The target is UPF0292 protein LAKADJCE_00316 from Methanosarcinales, possibly one domain of it.

Target sequence: MDKEKRLERVKELIKELGVSSLDGAVVVVEGRRDEHTLRKLGITGRIVFATYDPVFSFSEKLSQMNSEIIILTDWDRAGEKLAKKLMQHLLSFGVVPNMRFHRLLSSLVRKDIKDVEGLDSYIGRLQYNIQLSANRQYRKNYTFQ

Starting binder: MKFTKEEIKELIKELREKLGAVDDEYWPDDDLDVLFFEDENGKEVVIAFDKDGRLIGSTKEAAEIAAEVLKKRLK

This is the structural model for those sequences.
């Protein structure tokens, strides 16, 4: 997948996340820096912070919210383990969390960033690199070499 | 509700065929296998098994297909 398609895909997923948030979905992140980044990206609905201890009680609380639950922990080893633990507990309470954004964003960005906090700067850097490549190709096409 | 490894393989085939899966992925773990699919409307379809093959959670559509796979055992 080239850089332009990857950027487009990431922006589309963030837009879809924003729609789900406006529709009342609760987004679960690890901390305040992740929340800050999502707010900068236009996510306006409820964001809650995952805790490792006690994950069971936190998951039970989530299951009682009567809202779609979107898990968006980081993509490092600890974040993946937390996502799986949250998934396991929520399933035991009869709730299937939405893992789509975690899975799809991981596949697009995990080689370059490991956390949700990094999304905003990643998008900016990807846009800049695309602009640089376009400028180089344009100059080649119009030189007499 | 316990599935053999062969039944889980058949279930994966059925899910791919019936959902027209565009994006499927699996999250293996020592204690948990989770399979993700996307239906024709872009809605997430999920099914999860523990290490013993016990179905521990699923979306409704996946549960229906899983039940059909198990019915073949009863003939």

All structures and outcomes here come from prediction rather than measurement, and real binding may differ.

## Candidate 1

Problem: The starting binder has no reliable placement on the target, so its residues have no known partners. What does F36L, in its second strand, do?

Solution: Predicted binding is essentially unchanged. The smaller hydrophobic side chain leaves the placement uncertain, and the start remains the running best.

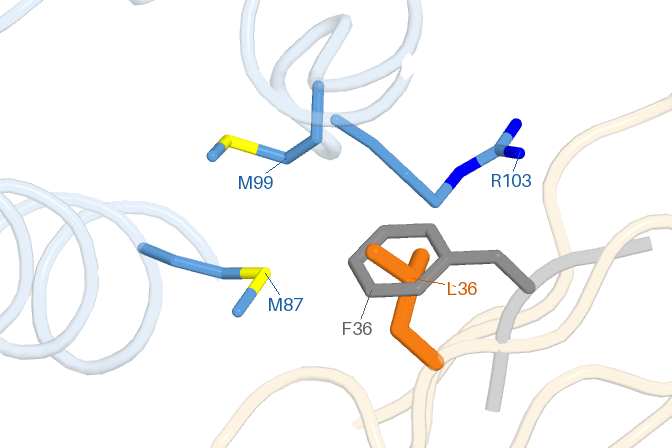
F36L beside target M87, M99 and R103, with the old side chain gray, the new one orange and target residues blue. Only one of the repeated predictions is pictured each time, with dashes for its possible hydrogen bonds; the discussion ignores those that don't recur across predictions.

## Candidate 2

Problem: E38 lies in binder strand 2, G57 in strand 4 and S58 in a loop. How does E38P+G57D+S58A fare?

Solution: The calculation disfavors it. No definite pose emerges to explain why, though proline often disrupts strands.

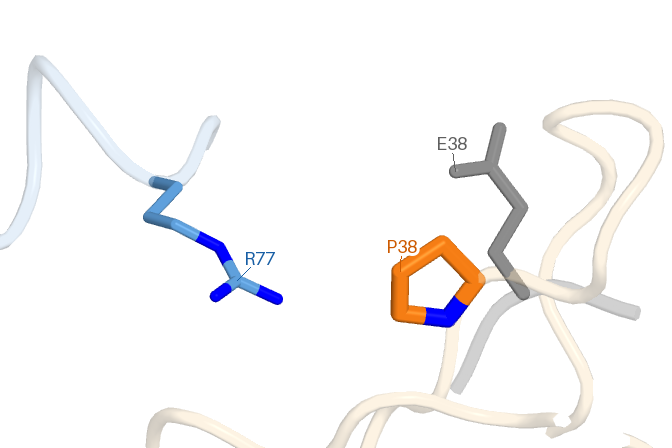
E38P near target R77, with the old binder laid onto the new pose.

## Candidate 3

Problem: W27E+L32T+F36D makes three hydrophobic positions in strands 1 and 2 polar. What follows?

Solution: The set is predicted to be neutral, and docking stays unresolved. Perhaps there is little interface yet to lose.

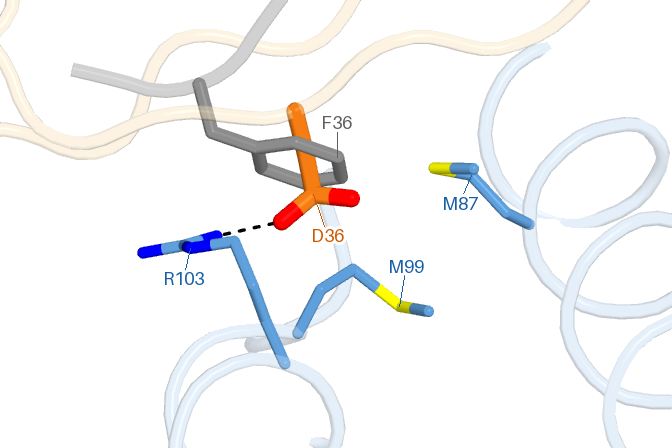
F36D with target M87, M99 and R103.

## Candidate 4

Problem: What if L32Y alone puts an aromatic ring on strand 2?

Solution: This is a predicted loss. Neither version docks convincingly, so contacts offer no explanation.

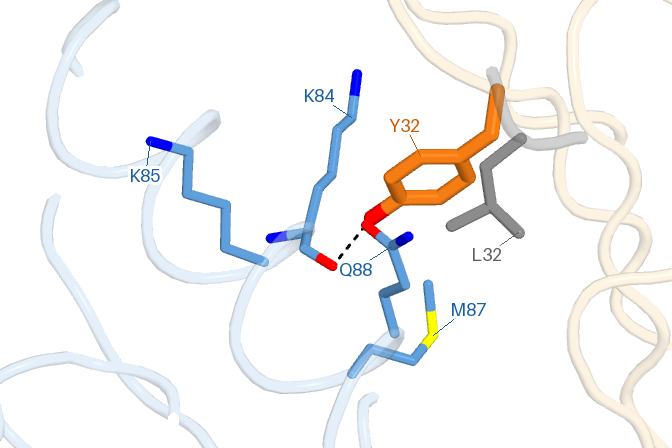
L32Y with target K84, K85, M87 and Q88.

## Candidate 5

Problem: E25D+E44W+A48G shortens an acid in strand 1 and alters two strand 3 residues, all without established partners. What is the effect?

Solution: Predicted binding stays about level, and the changes are not kept. Contacts do appear: D25 forms a salt bridge with target R103, W44 lies against target R100 and R103, and G48 grazes target L91.

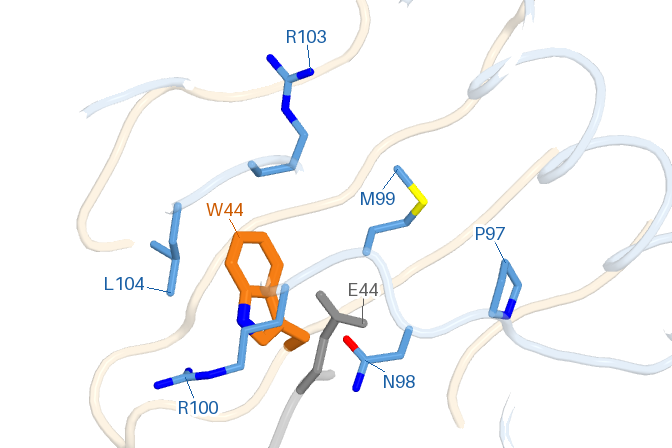
E44W with target M99, R100, R103 and their neighbors.

## Candidate 6

Problem: D23E+E44R+V46R lengthens a strand 1 acid and puts two arginines on strand 3. How does it compare with the start?

Solution: Predicted binding is reduced, with no settled pose. Added positive charge may sit poorly near the target's arginines, but that is conjecture.

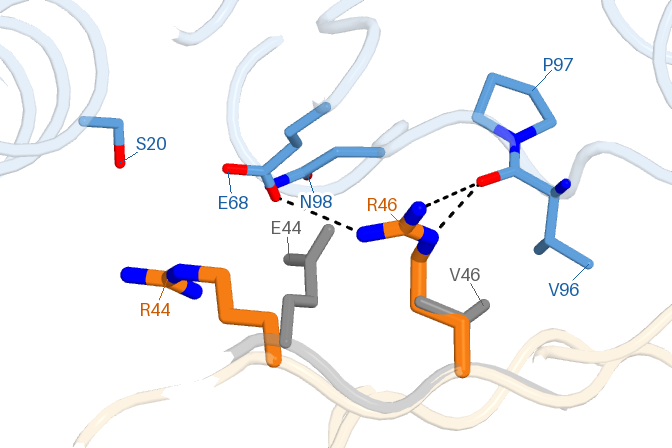
E44R and V46R near target V96, P97 and N98, with the old binder laid onto the new pose.

## Candidate 7

Problem: I12A trims a hydrophobic side chain in the binder's first helix, again with no known partner. Does it matter?

Solution: The calculation favors it, and it becomes the running best. The binder now docks through its strands, although A12 makes no lasting target contact. The effect is presumably indirect, perhaps through how the helix rests on the sheet.

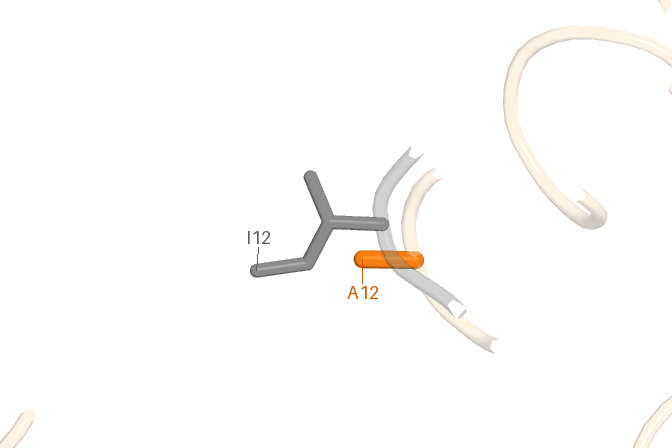
I12A, with no target residue close enough to draw.

## Candidate 8

Problem: In the running best, G57 of strand 4 only brushes target L91. What does G57S do?

Solution: It brings a large predicted loss, and the defined pose disappears. A polar hydroxyl may be unwelcome beside this hydrophobic patch.

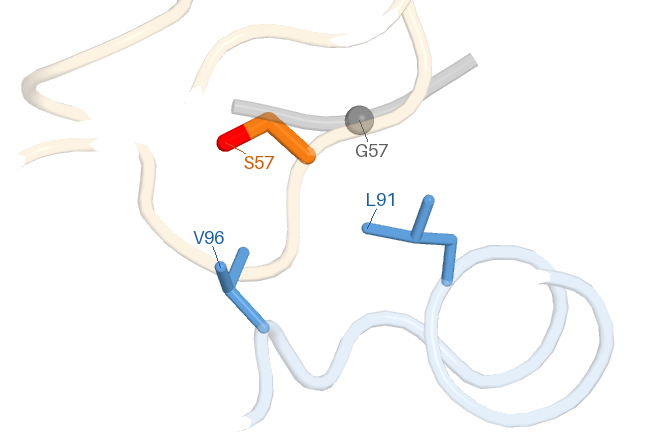
G57S near target L91 and V96, with the variant laid onto the earlier pose.

## Candidate 9

Problem: Binder E25 pairs with target R103, F36 rests on target M87, M99 and R103, and G42 skims target R100. What about E25D+F36N+G42D?

Solution: The set is predicted to be strongly deleterious, leaving no reliable pose. Stripping the ring from two methionines is a plausible cause, though the changes cannot be separated.

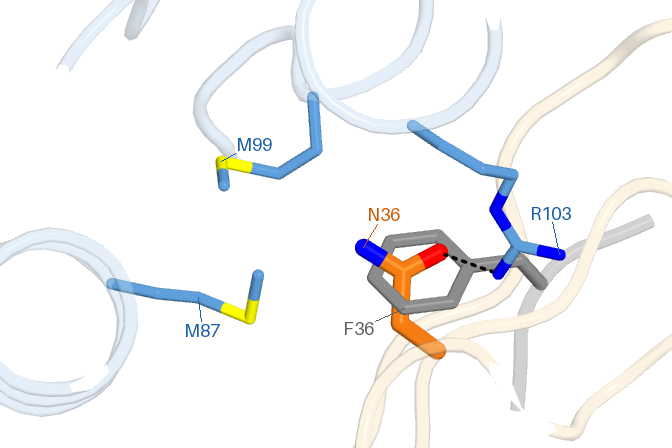
F36N with target M87, M99 and R103.

## Candidate 10

Problem: Binder P28 and D29, where strand 1 enters a loop, lightly touch target K84, while E38 forms a salt bridge with target R100. How does P28A+D29W+E38A do?

Solution: Predicted binding is reduced and placement becomes uncertain. Removing two acids that face basic residues may be the cost.

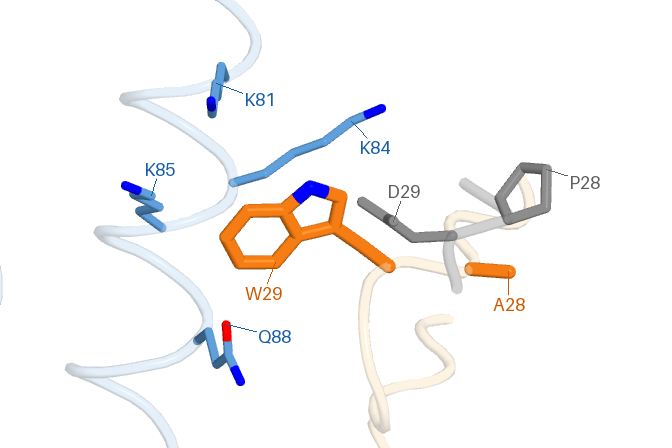
D29W and P28A with target K81, K84, K85 and Q88.

## Candidate 11

Problem: P28V+F36I+E44Y alters the proline by target K84, the ring on the target methionines, and E44. That glutamate lies against target M99 and R100, hydrogen-bonds to their backbone and pairs with target R103. What results?

Solution: The calculation strongly disfavors it, and docking is no longer defined. Tyrosine probably cannot replace a carboxylate doing so many jobs, although the other changes may contribute.

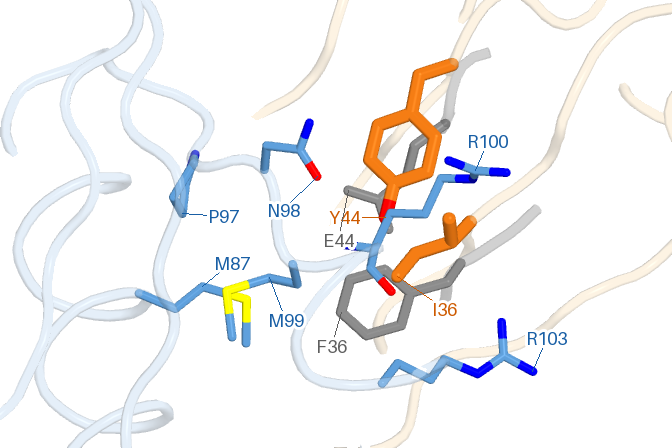
E44Y and F36I with target M87, M99, R100 and R103.

## Candidate 12

Problem: Binder L32 now leans on target Q88. What does L32Y do in this setting?

Solution: Predicted binding is sharply reduced, and the pose dissolves. Tyrosine has been disfavored in both backgrounds, through either its ring or its hydroxyl.

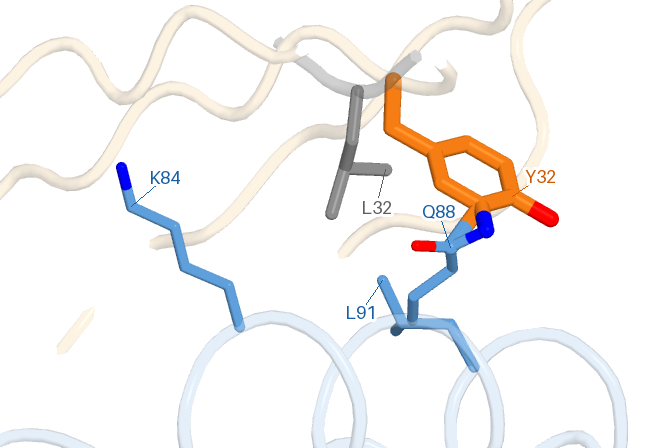
L32Y with target K84, Q88 and L91.

## Candidate 13

Problem: D29E+L32F+E38D alters the binder's light touch on target K84, its packing on target Q88 and its salt bridge to target R100. What do you expect?

Solution: A predicted gain makes this the running best. E29 lies against target K84, F32 covers target M87 and Q88, and D38 pairs with target R103. Binder G42 gains a backbone hydrogen bond to target R100, while W27 loses its packing on target R103.

No single change can claim the credit. Still, a ring evidently fits at position 32, which suggests that tyrosine's hydroxyl was the difficulty.

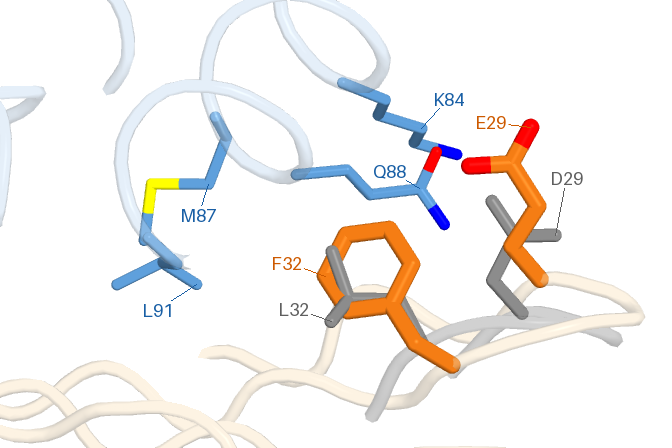
L32F and D29E with target K84, M87, Q88 and L91.

## Candidate 14

Problem: K13, in the binder's first helix, has no persistent target contact. What does the charge reversal K13E do?

Solution: It is predicted to be beneficial and joins the running best. E13 also stays clear of the target, so contacts do not explain the gain. A more negative binder may suit this basic site.

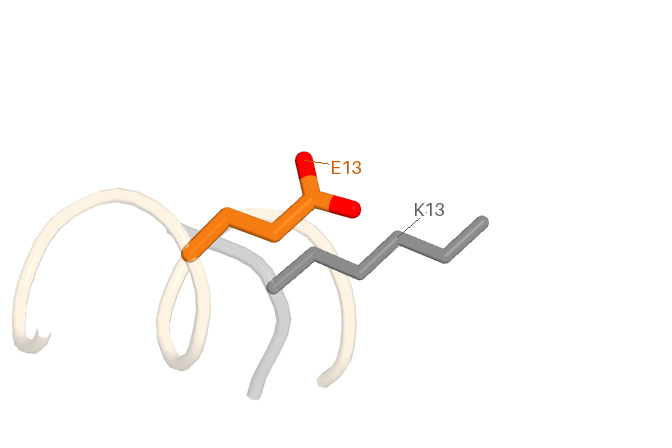
K13E, with no target residue near enough to show.

## Candidate 15

Problem: Binder D24 in strand 1 has no regular partner, loop residue D31 hydrogen-bonds to target Q88, and G57 grazes target L91. How does D24S+D31N+G57F fare?

Solution: Predicted binding is greatly improved, and all three changes enter the running best. S24 remains without a partner, N31 makes a backbone hydrogen bond with target Q88, and F57 just reaches target V96. Binder E29 adds packing on target Q88, while F32 adds a backbone hydrogen bond to it and packing on target S92. D38 gives up a salt bridge to target R100.

A closer fit around target Q88 may underlie the gain, though no change is isolated. Since phenylalanine is accommodated at 57, serine's trouble was probably not size.

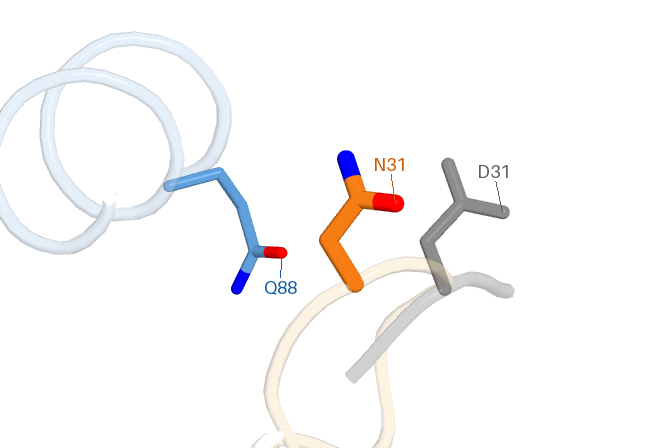
D31N with target Q88.

## Candidate 16

Problem: Binder L35 in strand 2 has no stable target contact, V46 rests on target V96, and I56 in strand 4 rests on target L91. What comes of L35V+V46A+I56H?

Solution: The predicted loss is large. H56 still meets target L91, but A46 hardly reaches target V96. Binder W27 loses its packing on target M87, E29 its packing on target Q88, and N31 its backbone hydrogen bond there. Thinner hydrophobic contact may loosen the whole sheet's fit.

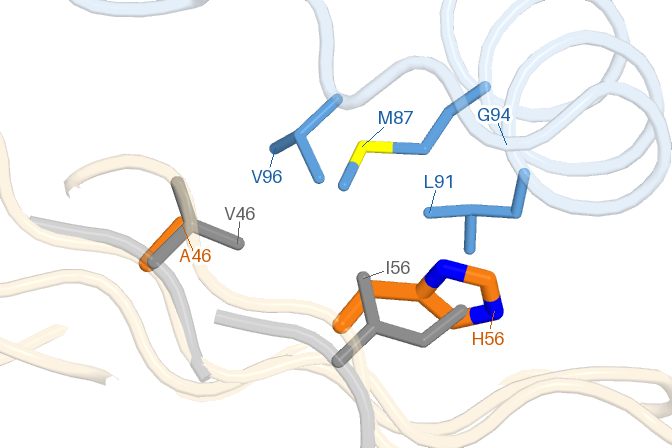
I56H and V46A with target M87, L91, G94 and V96.

## Candidate 17

Problem: Binder E25 packs and pairs with target R103, F32 contacts target Q88, L91 and S92, and V34 sits on target M87. What does E25D+F32W+V34L do?

Solution: It is strongly disfavored by the calculation, with no dependable pose. Two bulkier side chains may crowd the target helix, and the shorter acid could also contribute.

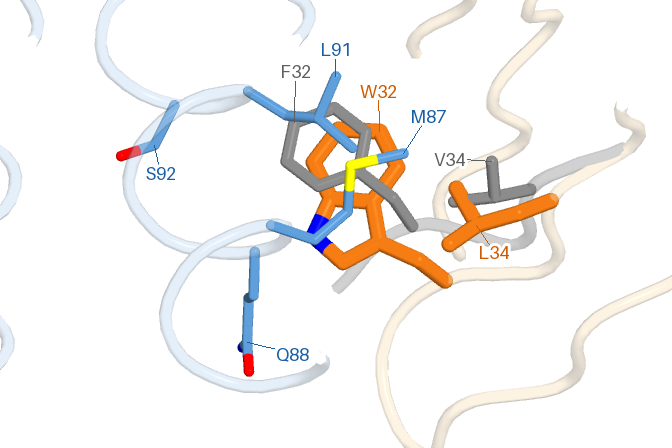
F32W and V34L with target M87, Q88, L91 and S92.

## Candidate 18

Problem: Binder F36 covers target M87, M99 and R103. D38 and E44 both pair with that arginine, and E44 also bonds to the target backbone. How does F36M+D38E+E44Q compare?

Solution: Predicted binding is much reduced, and the placement is lost. Glutamine keeps glutamate's shape without its charge, and methionine lacks a flat ring, so either could matter. E38 alone seems an unlikely cause, since earlier designs docked with it.

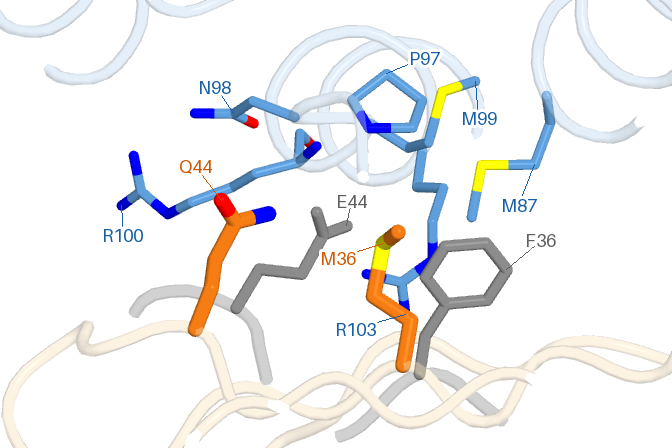
E44Q and F36M near target M87, M99, R100 and R103, with the variant laid onto the earlier pose.

## What the target wants

The best design overall is candidate 15, carrying I12A+K13E+D24S+D29E+D31N+L32F+E38D+G57F. It has a well-defined modelled interface and a large predicted gain over the start.

Final binder: MKFTKEEIKELAEELREKLGAVDSEYWPEDNFDVLFFDDENGKEVVIAFDKDGRLIFSTKEAAEIAAEVLKKRLK

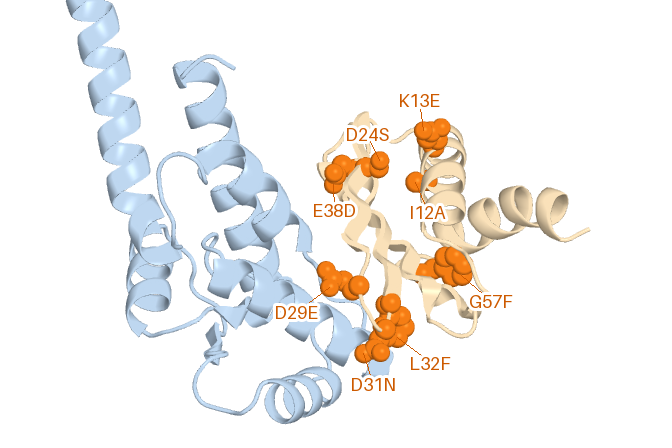
The final complex, with the target pale blue, the binder pale orange and side chains that differ from the start as orange spheres.

The predictions favor a sheet with a hydrophobic center and acidic edges. Aromatic W27 and F36 cover target M87, M99 and R103, with compact V34 on target M87. F32 lies along target Q88, L91 and S92. Aliphatic A48 and I56 meet target L91, and V46 meets target V96.

Around this center, acidic E25, D38 and E44 pair with target R103, and E29 with target K84. Backbone hydrogen bonds link N31 and F32 to target Q88 and G42 to target R100, while E44 bonds to the backbone of target M99 and R100. Away from the interface, A12 and E13 are each favored.

The clearest things to avoid are tyrosine at 32 and serine at 57, each disfavored alone. With less certainty, because they came in combinations, the predictions argue against replacing F36 or E44 in the docked binder, removing the acids at 29 and 38, enlarging F32 and V34, or making 46 smaller and 56 polar.